# Side-chain replacements in a minibinder against a DUF1311 domain-containing protein

An arginine stood amid the helical binding site of the target, a DUF1311 domain-containing protein, offering both a charged tip for polar partners and a long hydrocarbon stem for packing. Variants of a 65-residue minibinder were compared against this site. Every structure and binding outcome was a computational prediction, and none was measured.

Target sequence: MRFLLVFNLVLMSFCAQAQEREIPEDCEVLEGWVTVWIDQVRQAREQIINLKMEGQAPDSDLESKYEYVKYESERFSKAFETRCNSQGFQAQN

Starting binder sequence: STEEEIAELKAQYAENKAIYDALDDANANGEFGGRYTLYLEKLNAVDDIILDIIAKIQALKAQDA

The binder presented two helices. The second ran from target Val34, Ile38 and Glu81, past that arginine, Arg45, to target Ile49, Lys52 and Met53. Each candidate was built on and compared with the parent sequence, the best design up to that point, and its replacements were carried forward only if predicted binding improved.

## Isoleucine in place of Thr37, histidine in place of Tyr39

Early in the binder's second helix, Thr37 lay against target Ser77 and Lys78 and hydrogen-bonded to Glu81, while Tyr39 rested on target Ile38. For this pair of replacements, predicted binding was far lower. No reliable bound arrangement emerged, so the new contacts were unknown. Isoleucine lacks threonine's hydroxyl and histidine offers less nonpolar surface than tyrosine, and either difference may have mattered.

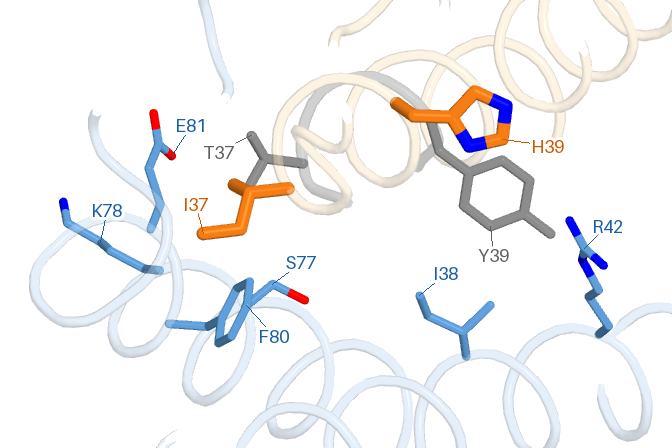
Isoleucine in place of Thr37 and histidine in place of Tyr39, with old side chains in gray, new ones in orange and target residues, including Ile38 and Glu81, in blue. Dashes in these pictures mark polar contacts in a single prediction; the description keeps to bonds found in a majority of the models.

## Asparagine in place of Tyr39, glutamate in place of Gln58

Binder Tyr39 covered target Ile38, and Gln58, at the far end of the same helix, hydrogen-bonded to the backbone of target Lys52 and Met53. With both replacements made, the parent sequence was predicted to be much the better binder. The candidate could not be placed with confidence. Asparagine may have been too small and polar for the isoleucine, and charged glutamate cannot donate hydrogen bonds as glutamine does.

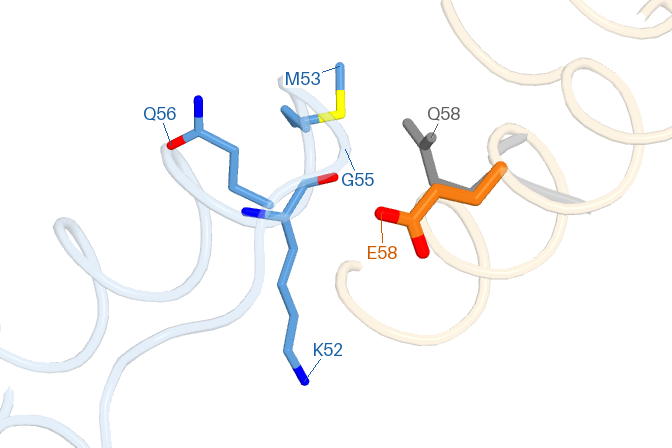
Glutamate in place of Gln58, laid onto the parent's pose beside target Lys52 and Met53.

## Glutamine in place of Thr37, tyrosine in place of Gln58

Binder Thr37 met target Ser77, Lys78 and Glu81, and Gln58 held the backbone of target Lys52 and Met53. Engineered into the parent sequence, these replacements loosened predicted binding. Gln37 reproduced the threonine's contacts. Tyr58 lay against target Met53 and Gly55 and kept the bond to Met53 but not to Lys52, while binder Ile54 left target Ile49. The cost therefore seemed likelier to lie at this end.

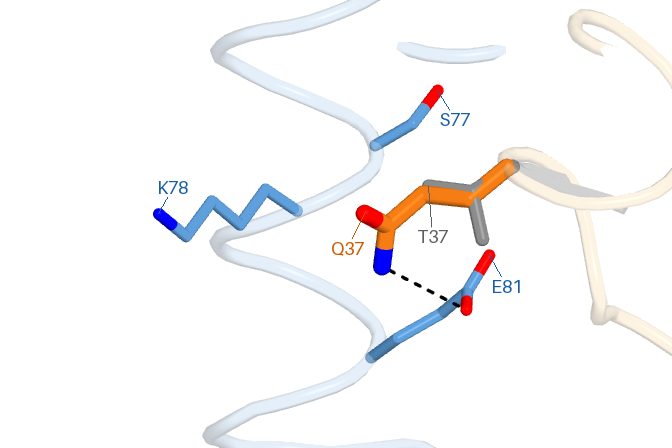
Glutamine in place of Thr37, with target Ser77, Lys78 and Glu81.

## Methionine in place of Ile50, leucine in place of Gln58

In the second helix, Ile50 sat against target Ile49, and Gln58 bonded to the target backbone. For these replacements, computed binding was much lower. Met50 only grazed target Ile49, and Leu58 scarcely reached target Lys52 and Gly55. The loss plausibly combined poorer packing with the inability of a leucine side chain to form hydrogen bonds.

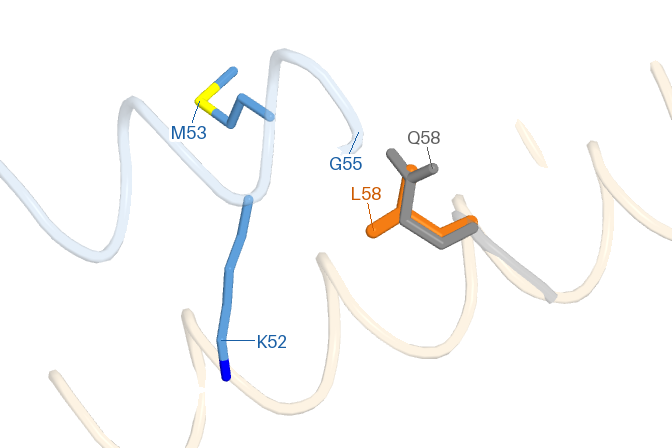
Leucine in place of Gln58, with target Lys52, Met53 and Gly55.

## Phenylalanine in place of Tyr13, threonine in place of Asp47

Tyr13, in the binder's first helix, contacted target Ile49, while Asp47, in the second, lay along target Arg45 and formed a salt bridge with it. Once both were replaced, the parent sequence was outperformed in predicted binding, and the pair was carried forward.

Phe13 reached target Met53 as well as Ile49, suggesting that a ring without a hydroxyl suited this nonpolar patch. Thr47 still leaned on Arg45, although the salt bridge was gone, as was a backbone hydrogen bond from binder Gly34 to target Asn85. Neither replacement could be credited alone.

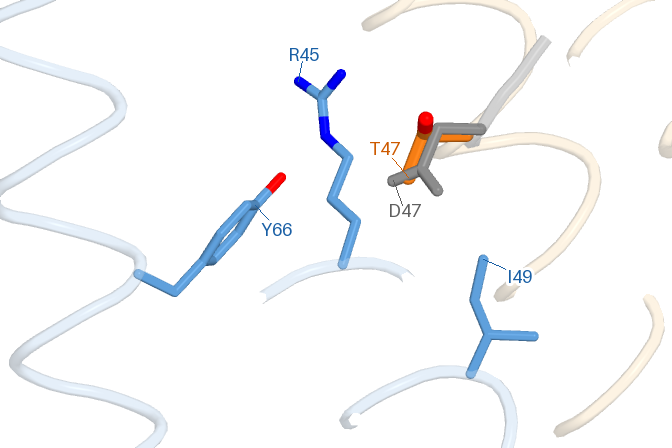
Threonine in place of Asp47, with target Arg45, Ile49 and Tyr66.

## Isoleucine in place of both Tyr36 and Leu51

Tyr36, at the start of the second helix, nestled among target Glu31, Val34, Ile38 and Phe80, hydrogen-bonding to Glu31 and, through its backbone, to Glu81. Binder Leu51 merely brushed target Ile48, Ile49 and Lys52. Introduced together, the isoleucines weakened modelled binding.

Ile36 kept the nonpolar contacts but lost target Glu31, and Ile51 settled against target Ile49 and Lys52. New hydrogen bonds formed elsewhere, yet binder Phe13 left target Ile49, and Tyr20 and Leu43 left target Arg45, which suggested an unfavorable shift across the interface.

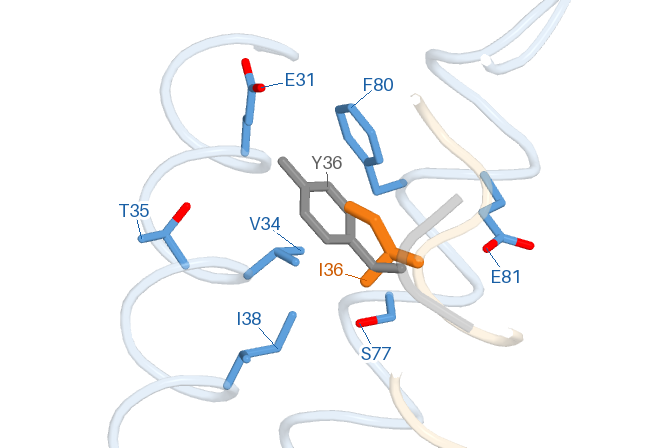
Isoleucine in place of Tyr36, with target Glu31, Val34, Ile38 and Phe80.

## Aspartate in place of Asn44, glutamate in place of Lys61

Midway along the second helix, Asn44 hydrogen-bonded to target Arg45 and Glu74, whereas Lys61 had no lasting partner. For the two acidic replacements, predicted binding was about steady. Asp44 formed a salt bridge with Arg45 but lay near the like charge of Glu74, and binder Tyr20 and Ile54 lost some packing. These effects may have cancelled.

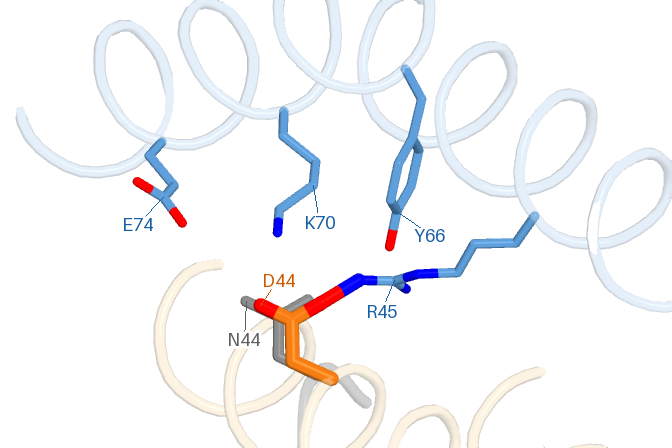
Aspartate in place of Asn44, with target Arg45 and Glu74.

## Valine in place of Leu43, leucine in place of Asp64

Leu43, in the second helix, pressed on target Arg45, and Asp64, near the binder's C-terminus, made no persistent contact. With valine and leucine installed, the parent sequence was predicted to be surpassed, and both were kept. Val43 hardly met Arg45 and Leu64 found no stable partner, so the contacts did not explain the gain.

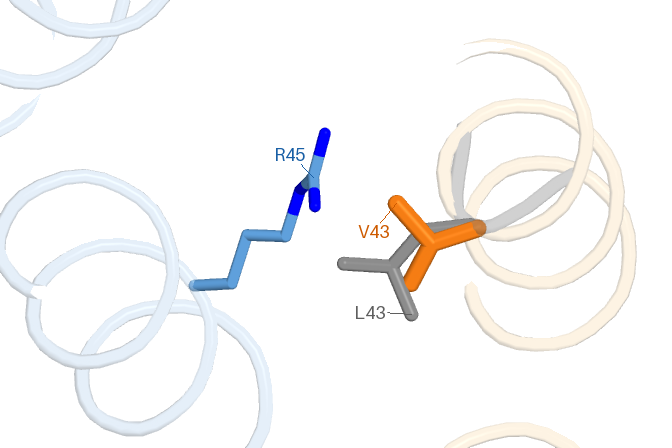
Valine in place of Leu43, with target Arg45.

## Methionine in place of Ile54

Late in the second helix, Ile54 fitted against target Ile49, Lys52 and Met53. Built into the parent sequence, methionine greatly loosened predicted binding. It touched the same residues, but binder Gln58 lost its hydrogen bonds to the target backbone, and new contacts with target Arg45 and Lys70 did not compensate. The compact, branched isoleucine probably set a spacing that let the glutamine reach its partners.

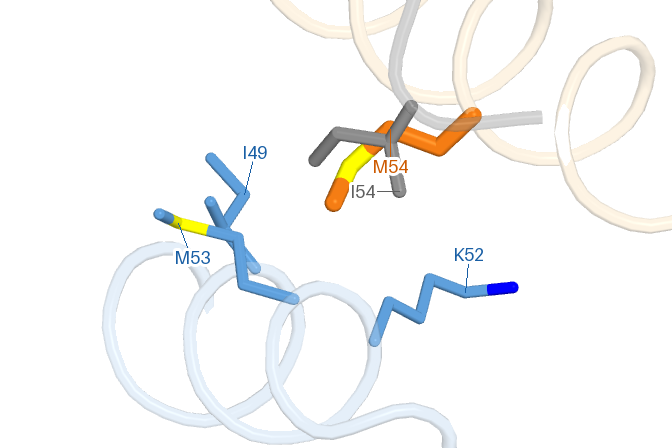
Methionine in place of Ile54, with target Ile49, Lys52 and Met53.

## Tyrosine in place of Ile50, isoleucine in place of Lys61

Binder Ile50 rested on target Ile49, and Lys61 now skimmed target Met53. For this candidate, expected binding was lower. Tyr50 still contacted Ile49, Ile61 had no consistent partner, and binder Tyr20 gained a hydrogen bond to target Arg45. The contacts offered no clear cause, although a bulky ring may have fitted position 50 less well.

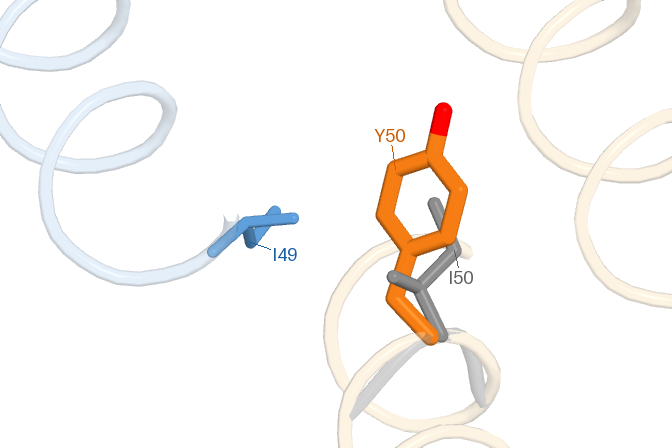
Tyrosine in place of Ile50, with target Ile49.

## Leucine in place of Arg35, isoleucine in place of Val43

Arg35, in the binder's loop, lightly touched target Glu81 and Asn85, as Val43 did target Arg45. When both were replaced, the parent sequence was roughly matched in predicted binding. Leu35 stayed peripheral. Ile43 packed against Arg45 and binder Tyr20 bonded to it, perhaps offsetting hydrogen bonds lost between binder Asn44 and that arginine and between the binder backbone and target Glu81.

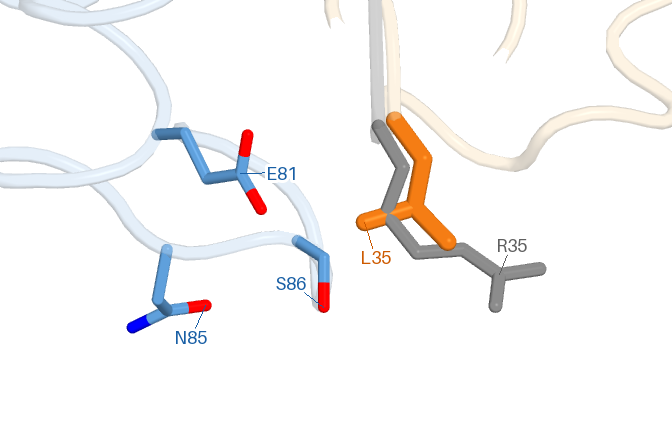
Leucine in place of Arg35, with target Glu81, Asn85 and Ser86.

## Tryptophan in place of Asp24, lysine in place of Tyr36

Asp24, in the first helix, only just reached target Arg42, while Tyr36 engaged target Glu31, Val34, Ile38 and Phe80. Engineered into the parent sequence, the pair approximately preserved computed binding. Lys36 retained Val34 and Ile38 but gave up Glu31 and Phe80. Trp24 lay against Arg42, and binder Tyr20 engaged target Glu46. Aromatic rings pair well with arginine, so a gain there may have masked a loss at position 36.

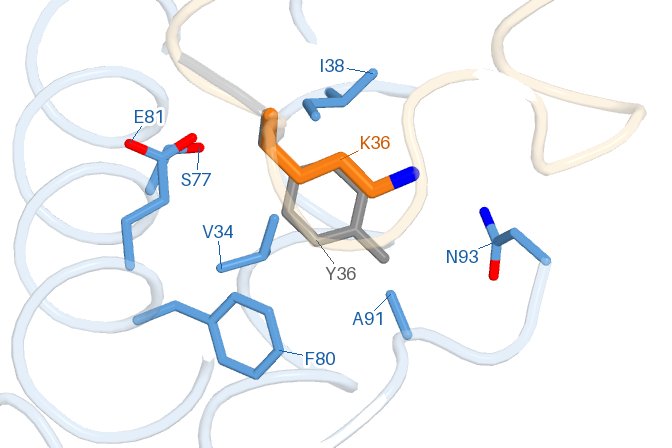
Lysine in place of Tyr36, with target Val34, Ile38, Phe80 and Glu81.

## Asparagine in place of Tyr36, tyrosine in place of Thr37

Binder Tyr36 and Thr37 both hydrogen-bonded to target Glu81 and covered the surface from target Glu31 to Lys78. For these adjacent replacements, modelled binding was far lower. Asn36 kept only target Val34 and Ile38, and Tyr37 only target Ser77 and Lys78. With Glu31, Phe80 and Glu81 all released, this end of the helix had probably lost its anchorage.

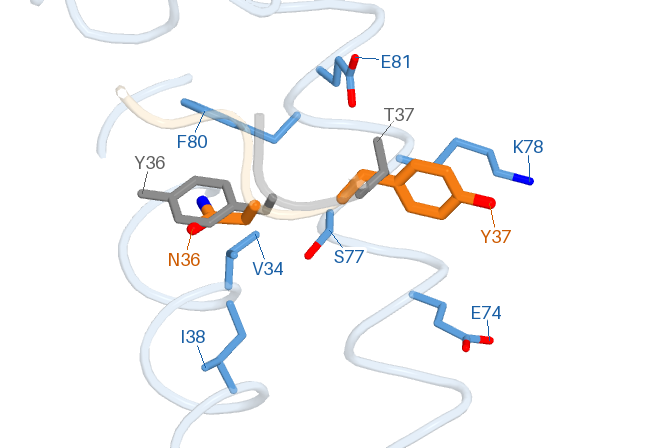
Asparagine in place of Tyr36 and tyrosine in place of Thr37, with target Val34, Ile38, Lys78 and Glu81.

## Serine in place of Tyr36, aspartate in place of Thr47

Binder Tyr36 spanned target Glu31 and the adjoining nonpolar patch, and Thr47 leaned on target Arg45. With serine introduced and the starting aspartate restored, the parent sequence remained by far the better predicted binder. Ser36 kept only the backbone bond to target Glu81, and Asp47 touched Arg45 without recovering its salt bridge. Loss of the ring's packing was a likely cause, though the aspartate may have contributed.

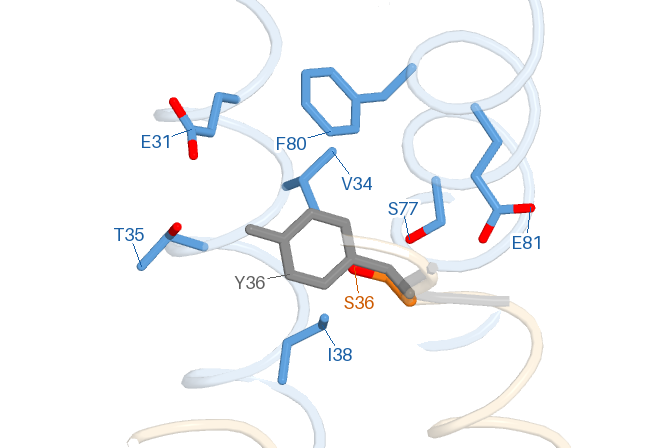
Serine in place of Tyr36, with target Glu31, Val34, Ile38 and Phe80.

## Methionine in place of Tyr20

Tyr20, in the first helix, lay against target Arg45. Placed in the parent sequence, methionine tightened predicted binding and was carried forward. Met20 contacted target Ile49 as well as Arg45, and the arginine exchanged its hydrogen bond with binder Asn44 for a salt bridge with binder Asp24. A flexible, nonpolar chain apparently suited the space between the arginine's stem and the isoleucine better than a rigid ring.

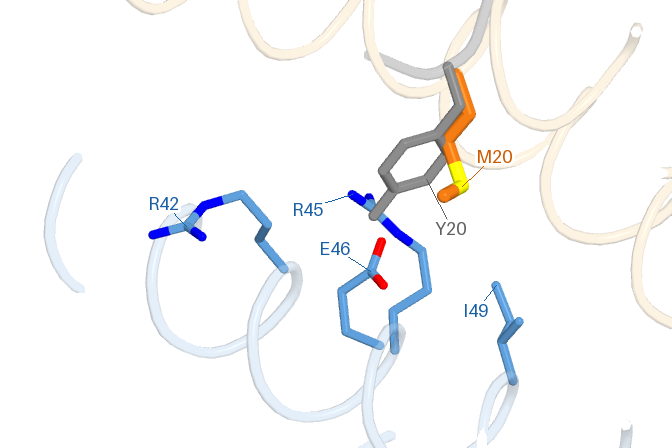
Methionine in place of Tyr20, with target Arg42, Arg45, Glu46 and Ile49.

## Isoleucine in place of Thr2, glutamate in place of Ala11

Neither Thr2 nor Ala11, both in the first helix, had a lasting contact with the target. For these replacements, predicted binding was essentially steady. The new side chains also stayed out of the interface, which presumably explained the tolerance.

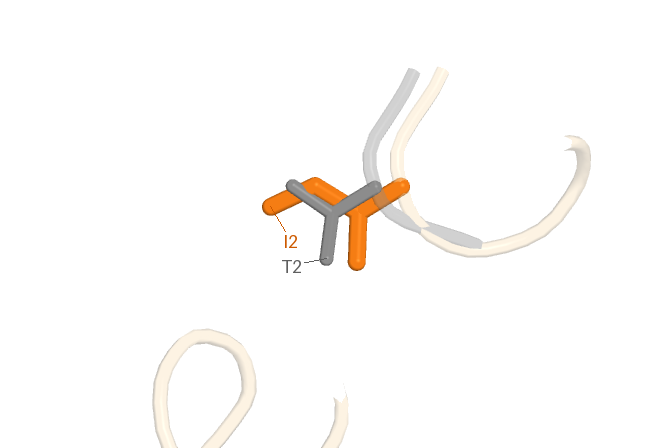
Isoleucine in place of Thr2, with no target residue near enough to be drawn.

## Alanine in place of Asp24, asparagine in place of Tyr36

Binder Asp24 now touched target Arg42 and paired with Arg45, while Tyr36 still met target Glu31, Val34, Ile38 and Phe80. After both were replaced, the parent sequence was expected to be the better binder. Ala24 forfeited the salt bridge, Asn36 lost Glu31 and Phe80, and binder Gly34 lost a regained bond to target Asn85. New contacts from binder Val43 and Thr47 to Arg45 seemed insufficient to compensate.

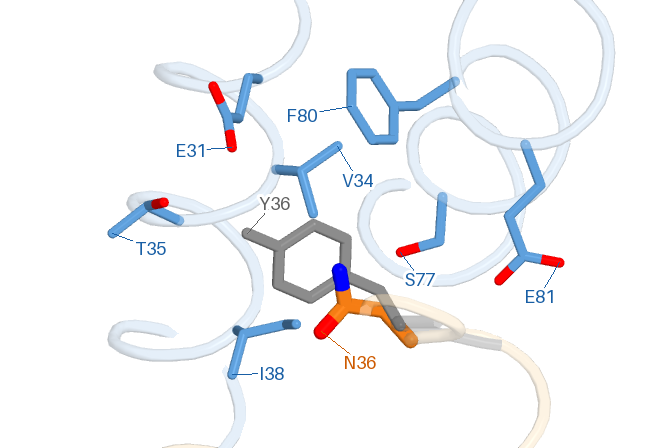
Asparagine in place of Tyr36, with target Glu31, Val34, Ile38 and Phe80.

## Asparagine in place of Asp21

Asp21, in the first helix, sat close to the like charge of target Glu46. Introduced alone, asparagine left computed binding about the same. Asn21 had no regular target contact, and binder Asn44 lost its hydrogen bond to target Glu74. The repulsion was perhaps weak, or its relief was offset by that loss.

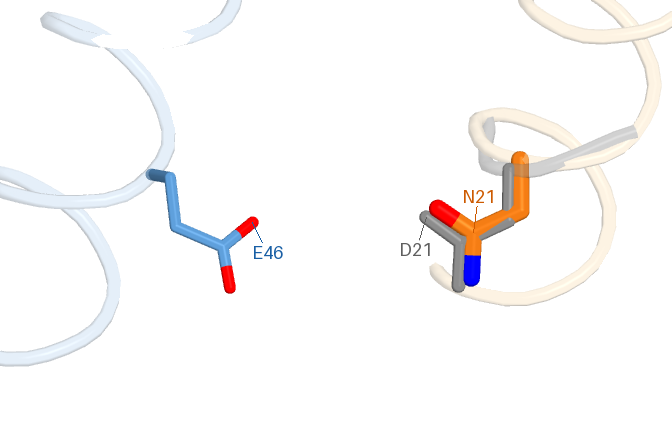
Asparagine in place of Asp21, with target Glu46.

## Tyrosine in place of both Leu40 and Ile54

Along the second helix, Leu40 rested on target Ser73 and Glu74, and Ile54 on target Ile49, Lys52 and Met53. For the two tyrosines, predicted binding was much lower. Tyr40 added contact with target Ile38 and a hydrogen bond to Ser73, but Tyr54 retained only Lys52, and binder Gln58 again lost its hold on the target backbone. The resemblance to the Met54 candidate implicated position 54, without excluding Tyr40.

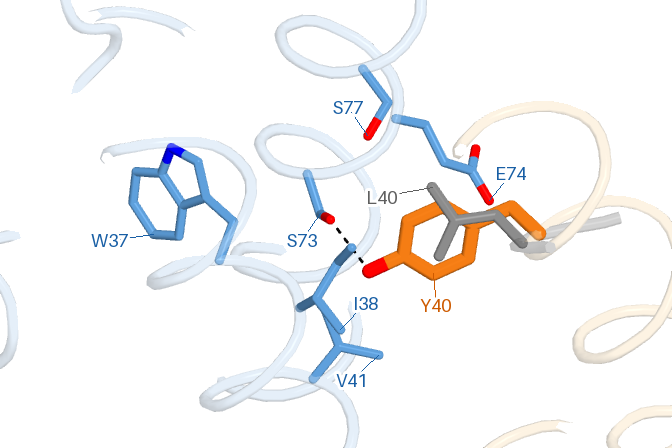
Tyrosine in place of Leu40, with target Ile38, Ser73 and Glu74.

## What the predictions favored

The best design carried phenylalanine in place of Tyr13, methionine in place of Tyr20, valine in place of Leu43, threonine in place of Asp47 and leucine in place of Asp64. Its predicted binding was far better than that of the starting binder, and its interface was modelled with confidence.

Final binder sequence: STEEEIAELKAQFAENKAIMDALDDANANGEFGGRYTLYLEKVNAVTDIILDIIAKIQALKAQLA

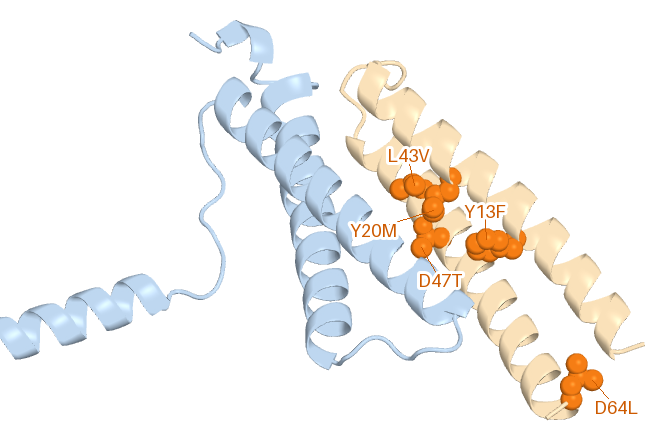
The final complex, with the target in pale blue, the binder in pale orange and side chains that differ from the start as orange spheres.

The predictions favored nonpolar cover around target Ile49 and Met53, supplied by binder Phe13, a flexible Met20 and compact isoleucines at positions 50 and 54. Target Arg45 was best served by packing from Met20 and Thr47 and a salt bridge from Asp24, with no evident need for acids at binder positions 44 or 47. Of the retained replacements, only Met20 was assessed alone.

They also favored securing both ends of the binder's second helix. At one end, Tyr36 combined a broad ring with a hydroxyl for target Glu31, Thr37 bonded to target Glu81, and Tyr39 covered target Ile38. At the other, the amide of Gln58 held the target backbone. The changes to avoid, mostly inferred from paired replacements, were small polar residues at position 36, smaller polar ones at 39, hydrophobic or aromatic ones at 37, longer or bulkier ones at 50 and 54, and anything that broke the hydrogen bonds of Gln58.